# Tuning a minibinder against a DDE-type integrase

The target was a DDE-type integrase/transposase/recombinase from Paenibacillaceae, possibly a single domain of the protein.

Target sequence: MTAHQAKVSDGRVTDNLLKRDFTAQEPNQKWVTDVTQYRIGEERIYLSAIKDLCTHEIIAYHISTRNDNALVLETFRKAFEMQKDVTGLIVHSDQGSQYTSHAYHDMLPTVGAQISMSRRAIA

Starting binder, 76 residues: MTLEELEEYARSFKSDSPEFQELVERIIESAKNYPPEKRKKFLKRIFKEMGEKLGSSNPEVKAMIESMLELVDELR

This is the structural model for those sequences.
């Protein structure tokens, strides 16, 4: 199981399609996304956010007390409900486990989006 | 009130949760990329959601959220 899961996780890692070019000429060309943890007293809160690199607006966000796949999936569900024409979109993230999941890699291609990941996720 | 003044207020708020303060400052900075007419709605929505998610478990966080919401109503 462990070796198989490691290969599946490595198989969910994609190339960096942005290659240091974090600019976009039109909306819905390039989005960046991340999950940030904040410790607030004894609680933890996680913010998943998606930012358009052309408009610099937050396309969608989701706040949860759990850092799981559902956090990211709900963020993108919201984004694609609001942004219907995203064919050719590149979504860039680190290699966090939520972004290497089967569900994430199944969802984005169904709307014509491509997944891009930084090398050796620093965030 | 401007976004810059709101950001300055958020920076000056003394709390035991510097990570929450950082989150609030990040949210305000993100609003600068919105057209002025959309900033108030974005900020009110996200601060209200933060208040709902955090409940009443942290009085300092609640006080800051309430202050943010009052100031956002005066945003231009």

The site spanned the target's strands around Asp34–Ile40, Glu43–Ala49 and Tyr61–Ser64, with nearby loops including Gly41 and Thr55–Ile58. It offered a mixture of aromatic, aliphatic and charged side chains.

All structures and binding effects here are model predictions, and experiments might show something different. Each round changed the running best, initially the starting binder, and was compared with it. The starting binder could not be placed on the target with confidence.

## Round 1

The binder changes p.Leu23Tyr/p.Glu49Met had a negative predicted effect. They put an aromatic ring on helix 2 and removed a negative charge from helix 3. With no reliable pose before or after, contacts could not explain the result.

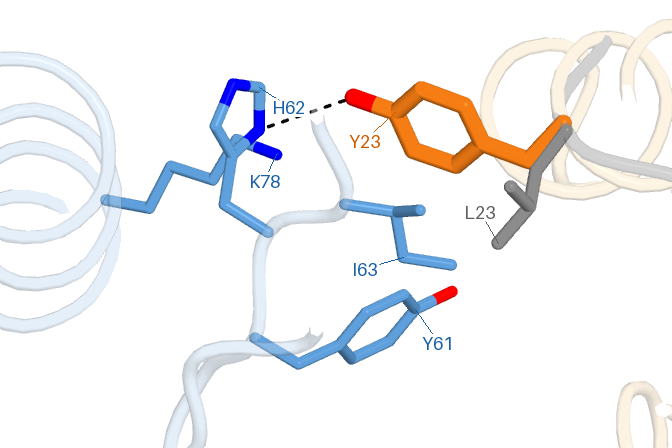
p.Leu23Tyr near target Tyr61, His62 and Ile63, with the old binder laid onto the new pose (old side chain gray, new one orange, target residues blue). Throughout, dashed lines are the polar contacts of just the one model drawn; the text counts only contacts that most of the models share.

## Round 2

With p.Leu23Phe/p.Ile46Met, computed binding went down. Both positions stayed hydrophobic, with a ring in helix 2 and a more flexible chain in helix 3, and the binder's placement remained uncertain.

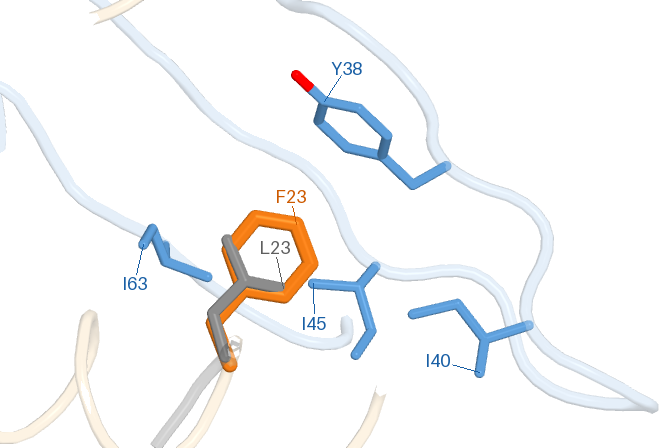
p.Leu23Phe near target Tyr38, Ile40, Ile45 and Ile63, with the old binder laid onto the new pose.

## Round 3

Tried alone, p.Phe20Ile lowered computed binding. Isoleucine branches close to the backbone and suits helices less well than many hydrophobic residues, a possible cost in helix 2. There was no dependable pose in which to check this.

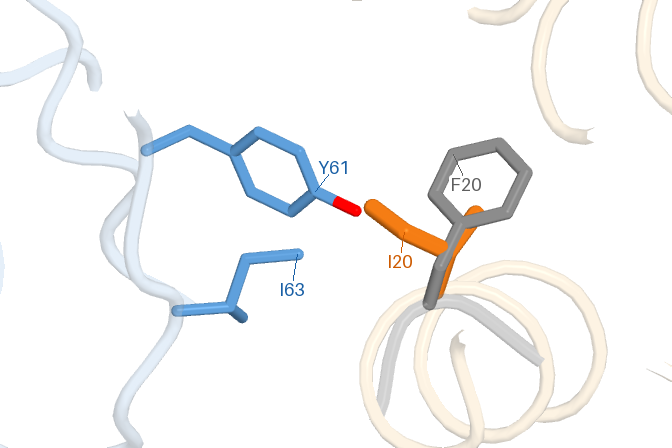
p.Phe20Ile near target Tyr61 and Ile63, with the old binder laid onto the new pose.

## Round 4

For p.Tyr34Val, the predicted effect was negative. The binder's loop between helices 2 and 3 lost both a ring and a hydroxyl, but the complex was too uncertain to show whether either mattered.

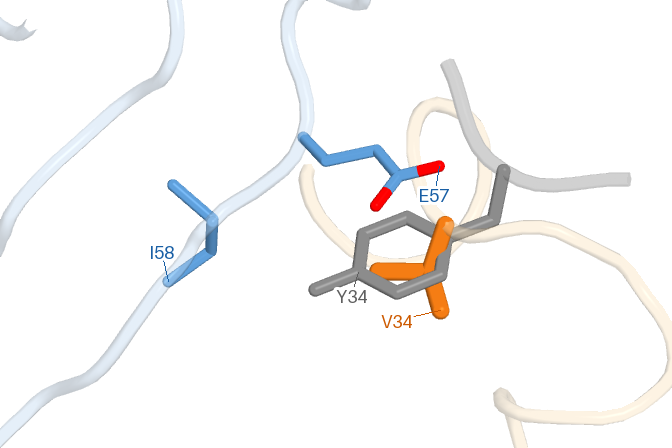
p.Tyr34Val beside target Glu57 and Ile58.

## Round 5

The pair p.Arg45Tyr/p.Asn58Ser sent computed binding down. One change replaced a positive charge on helix 3 with a ring, and the other shortened a polar loop residue. Again, no clear interface formed.

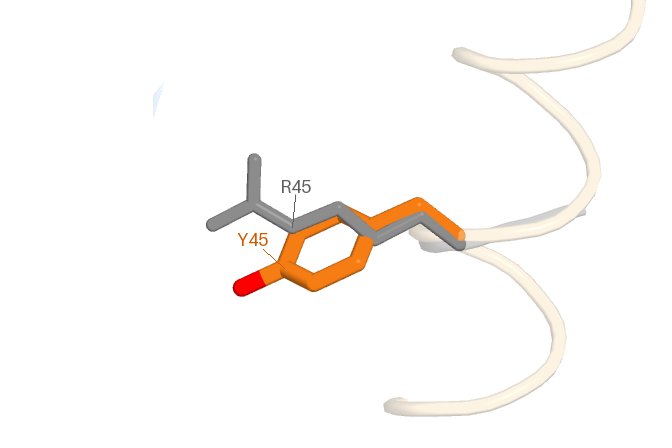
p.Arg45Tyr, with the old binder laid onto the new pose and no target residue close enough to draw.

## Round 6

Next came p.Lys53Asp/p.Leu54Tyr, whose predicted effect was negative. A reversed charge and a bulkier neighbour in helix 3 left the binder without a settled position, so the cause was unclear.

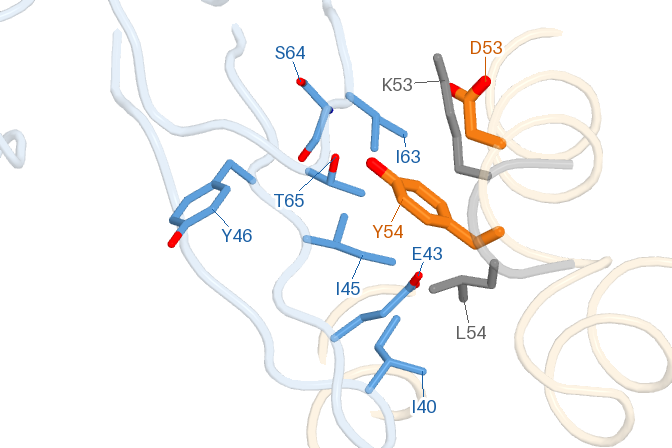
p.Lys53Asp/p.Leu54Tyr near target Ile40, Glu43, Ile45 and Ile63.

## Round 7

After p.Glu19Lys/p.Phe20Ile, computed binding fell. Adding a positive charge in helix 2 did not rescue the isoleucine of round 3, and there were no trustworthy contacts to compare.

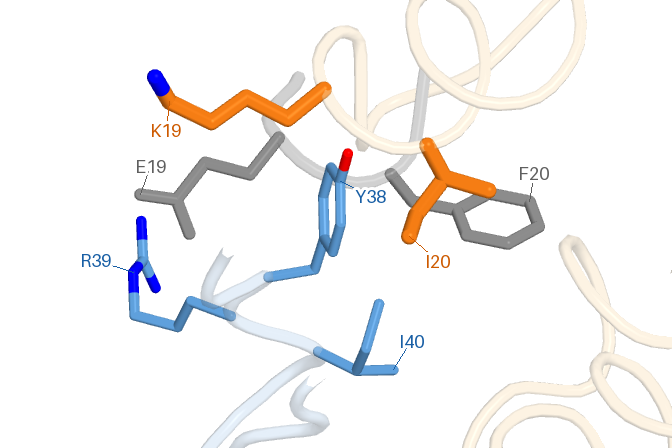
p.Glu19Lys/p.Phe20Ile near target Tyr38, Arg39 and Ile40.

## Round 8

The single change p.Leu23Val had a negative predicted effect. Valine offers less hydrophobic surface than leucine and is less at home in a helix. Either might have mattered, but the pose remained unresolved, and the starting binder was still the running best.

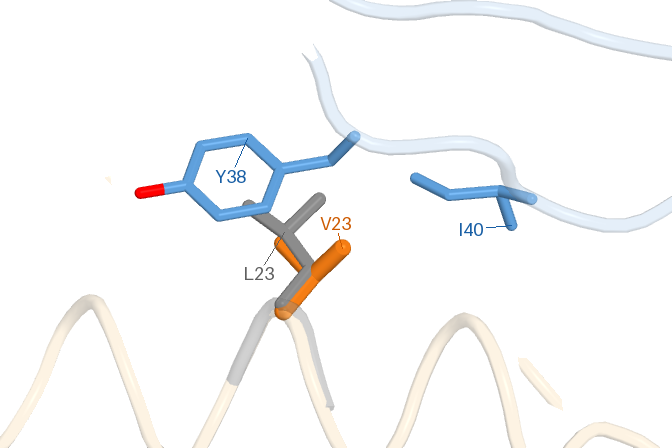
p.Leu23Val near target Tyr38 and Ile40, with the old binder laid onto the new pose.

## Round 9

With p.Glu19Asp/p.Phe20Leu, computed binding went up sharply, and the variant became the running best. The binder now took up a well-defined position. Its Asp19 lay against target Tyr38 and Arg39 and hydrogen-bonded to the Arg39 backbone, while its Leu20 packed against target Ile40.

A short carboxylate can accept a hydrogen bond from an exposed strand backbone with little loss of flexibility. Leucine suits both a helix and an aliphatic partner, and it may have fitted where phenylalanine and isoleucine did not. Because the changes came together, neither could take the credit alone.

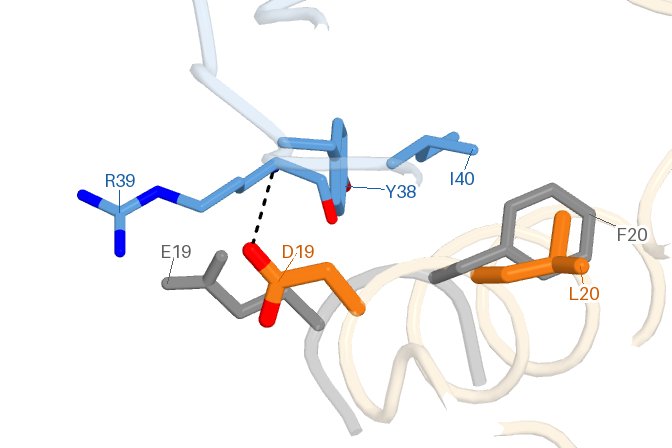
p.Glu19Asp/p.Phe20Leu beside target Tyr38, Arg39 and Ile40.

## Round 10

The predicted effect of p.Tyr34Phe/p.Leu54Glu was strongly negative, and the defined pose disappeared. Binder Tyr34 had rested on target Glu57 and Ile58, hydrogen-bonding to the Ile58 backbone, and binder Leu54 had packed against target Ile45. The variant removed the hydroxyl at one spot and put a charge against a hydrophobic partner at the other. This round alone could not separate the two costs.

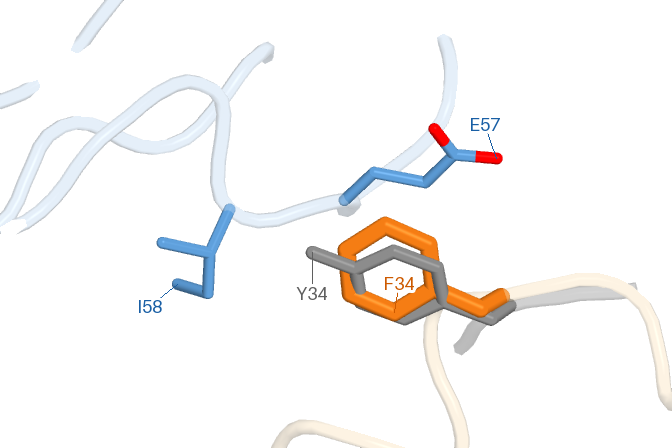
p.Tyr34Phe near target Glu57 and Ile58, with the variant laid onto the earlier pose.

## Round 11

Under p.Arg26Lys/p.Leu54Arg, computed binding dropped steeply. Binder Arg26, in helix 2, had formed a salt bridge with target Asp34 and hydrogen bonds with target Thr36 and Tyr38. Lysine keeps the charge but lacks the broad guanidinium group that can reach several partners at once. Meanwhile, a charged residue again replaced the leucine facing target Ile45. Either change could explain why the binder could no longer be placed reliably.

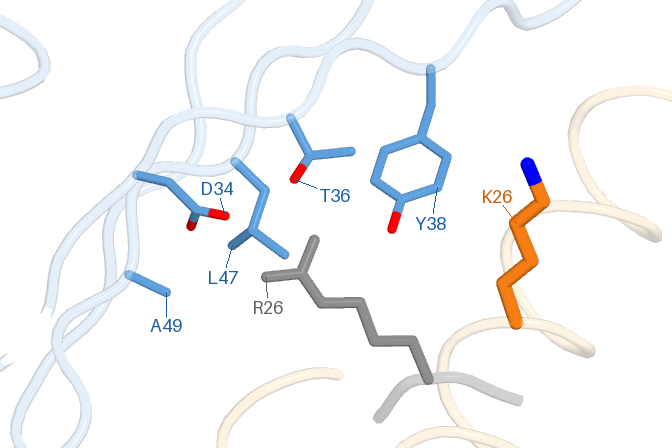
p.Arg26Lys near target Asp34, Thr36 and Tyr38.

## Round 12

Combining p.Leu23Phe/p.Glu49Asn had a large negative predicted effect. Binder Leu23 had packed against target Tyr38, and binder Glu49 had hydrogen-bonded to target Tyr61; the variant had no stable placement. A rigid ring may have crowded Tyr38, or the neutral amide may have been a poorer partner for Tyr61. The running best remained the design from round 9.

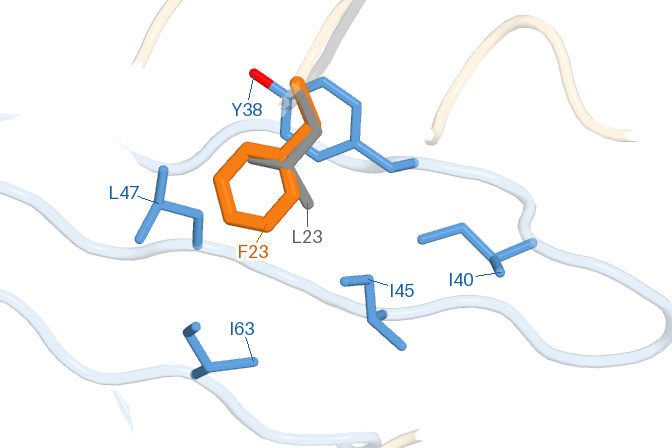
p.Leu23Phe near target Tyr38, Ile40 and Ile45, with the variant laid onto the earlier pose.

## Round 13

On its own, p.Glu49Asp raised computed binding and was carried forward. Like glutamate, binder Asp49 hydrogen-bonded to target Tyr61, but it also packed against that residue. The shorter chain probably allowed a closer fit while keeping a charged acceptor for the tyrosine hydroxyl. The gain came even though binder Phe42 lost its own contact with Tyr61 in this model.

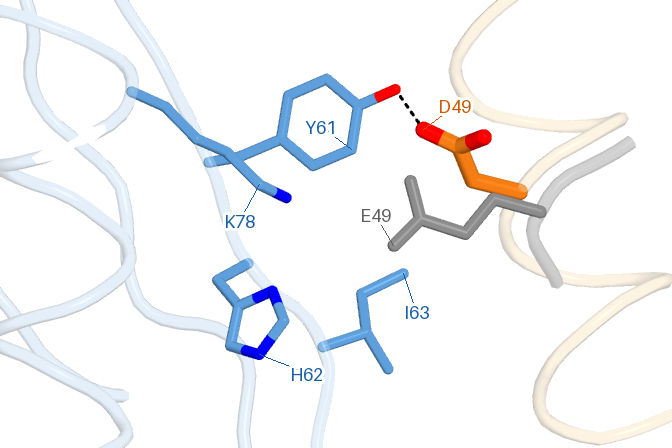
p.Glu49Asp near target Tyr61, His62 and Ile63.

## Round 14

With p.Leu20Val, computed binding went down heavily. Binder Leu20 had packed against target Ile40, whereas the valine variant lost its defined pose altogether. Valine may have been too short to reach. Since isoleucine had also fared poorly in rounds 3 and 7, branching next to the helix backbone may have been a further handicap.

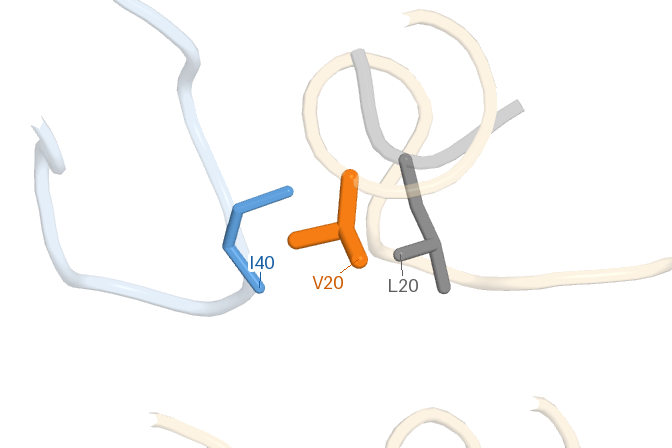
p.Leu20Val near target Ile40, with the variant laid onto the earlier pose.

## Round 15

The predicted effect of p.Ser17Glu/p.Met50Val was positive, making this the running best. In the loop before helix 2, binder Glu17 packed against target Ile40 and hydrogen-bonded to the target Gly41 backbone, just as serine had. In helix 3, binder Val50 only grazed target Ile63, as methionine had. The unchanged contacts did not explain the gain or reveal which change produced it.

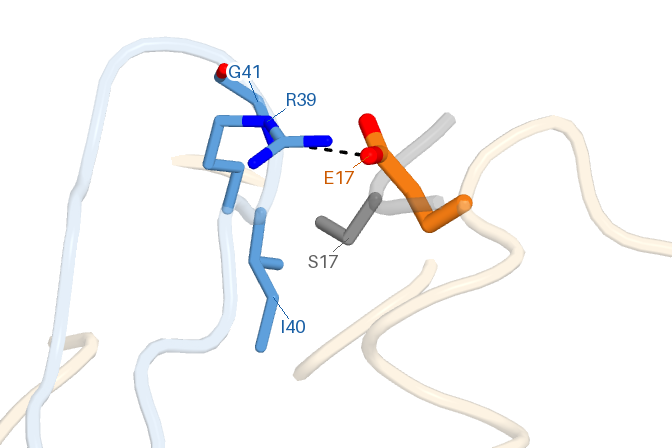
p.Ser17Glu beside target Arg39, Ile40 and Gly41.

## Round 16

For p.Lys48Glu, the predicted effect was essentially neutral, and the change was not kept. Neither residue at this helix 3 position made lasting contact with the target, which probably explains why even a charge reversal mattered so little.

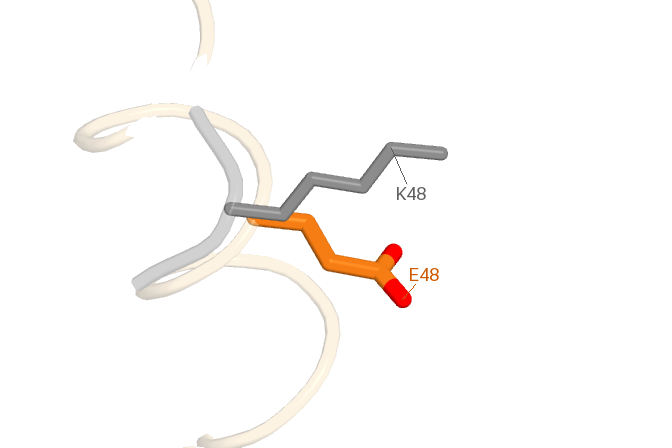
p.Lys48Glu, with no target residue close enough to draw.

## Round 17

The change p.Glu17Ile brought computed binding down. Binder Ile17 still packed against target Ile40, but the hydrogen bond to the target Gly41 backbone was gone. Serine and glutamate both have side-chain oxygens for that bond and isoleucine has none, suggesting that hydrophobic contact alone was not enough here.

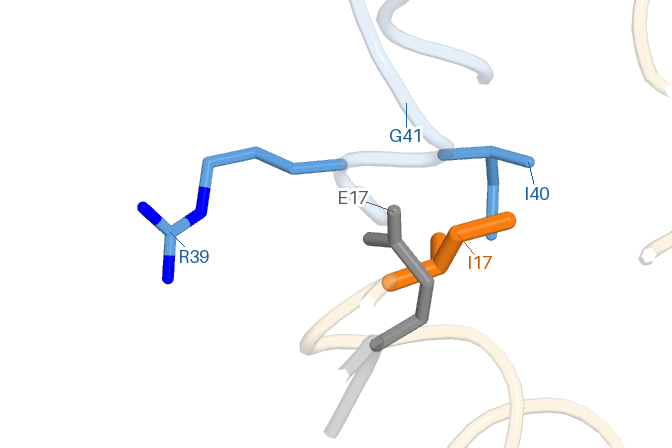
p.Glu17Ile beside target Arg39, Ile40 and Gly41.

## Round 18

Made singly, p.Tyr34Phe had a positive predicted effect and was kept. Binder Phe34 retained the packing against target Glu57 and Ile58 while giving up the hydrogen bond to the Ile58 backbone. The ring therefore seemed to be the useful part. The hydroxyl may have cost more to strip of water than its bond repaid, though the contacts did not establish this.

The result also pointed to p.Leu54Glu as the likely cause of the loss in round 10, with the caveat that the binder had changed in between.

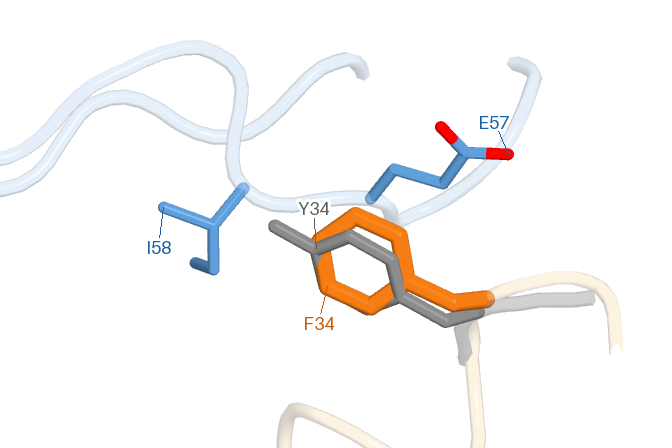
p.Tyr34Phe beside target Glu57 and Ile58.

## The final design

The design from round 18 was the best overall, carrying p.Ser17Glu/p.Glu19Asp/p.Phe20Leu/p.Tyr34Phe/p.Glu49Asp/p.Met50Val. Its computed binding was far above that of the starting binder, and its interface was modelled with confidence.

Final sequence: MTLEELEEYARSFKSDEPDLQELVERIIESAKNFPPEKRKKFLKRIFKDVGEKLGSSNPEVKAMIESMLELVDELR

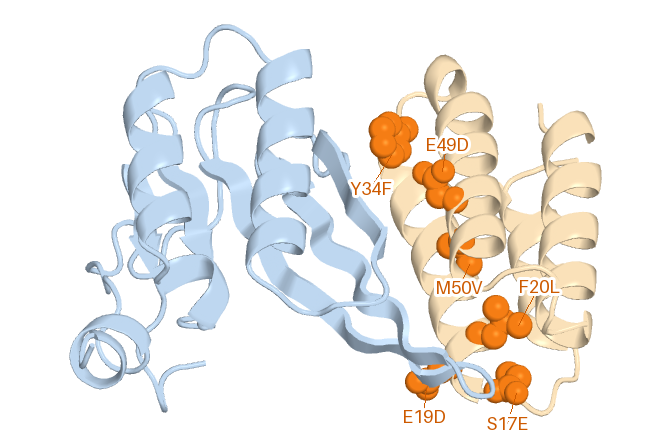
The final complex, with the target pale blue, the binder pale orange and side chains that differ from the start as orange spheres.

## What this target wants from a binder

Along the target's Asp34–Gly41 stretch, the predictions favored hydrophobic packing flanked by polar anchors. On the binder, that meant leucine at 20 against target Ile40, a hydrogen-bonding residue at 17 for the Gly41 backbone, and aspartate at 19 for the Arg39 backbone. Binder Glu22 and Leu23 covered target Tyr38, while binder Arg26 linked target Asp34, Thr36 and Tyr38.

At the target's His56–Ile58 loop, the predictions favored a plain aromatic ring at binder position 34. Beside it, binder Asn33 hydrogen-bonded to the target His56 backbone, and binder Lys38 formed a salt bridge with target Glu57.

Target Tyr61 was best served by a short carboxylate at binder position 49, supported in the final model by binder Ile46 and by Phe42, which again touched it. Binder Lys53 lay against target Ile63, and binder Leu54 against target Ile40, Glu43 and Ile45. Binder position 48 tolerated either charge.

The predictions argued against valine or isoleucine at binder position 20 and a purely hydrophobic residue at 17. They also disfavored a charge at 54, an aromatic ring at 23 and lysine in place of Arg26, although those three warnings rested on paired changes and were less certain.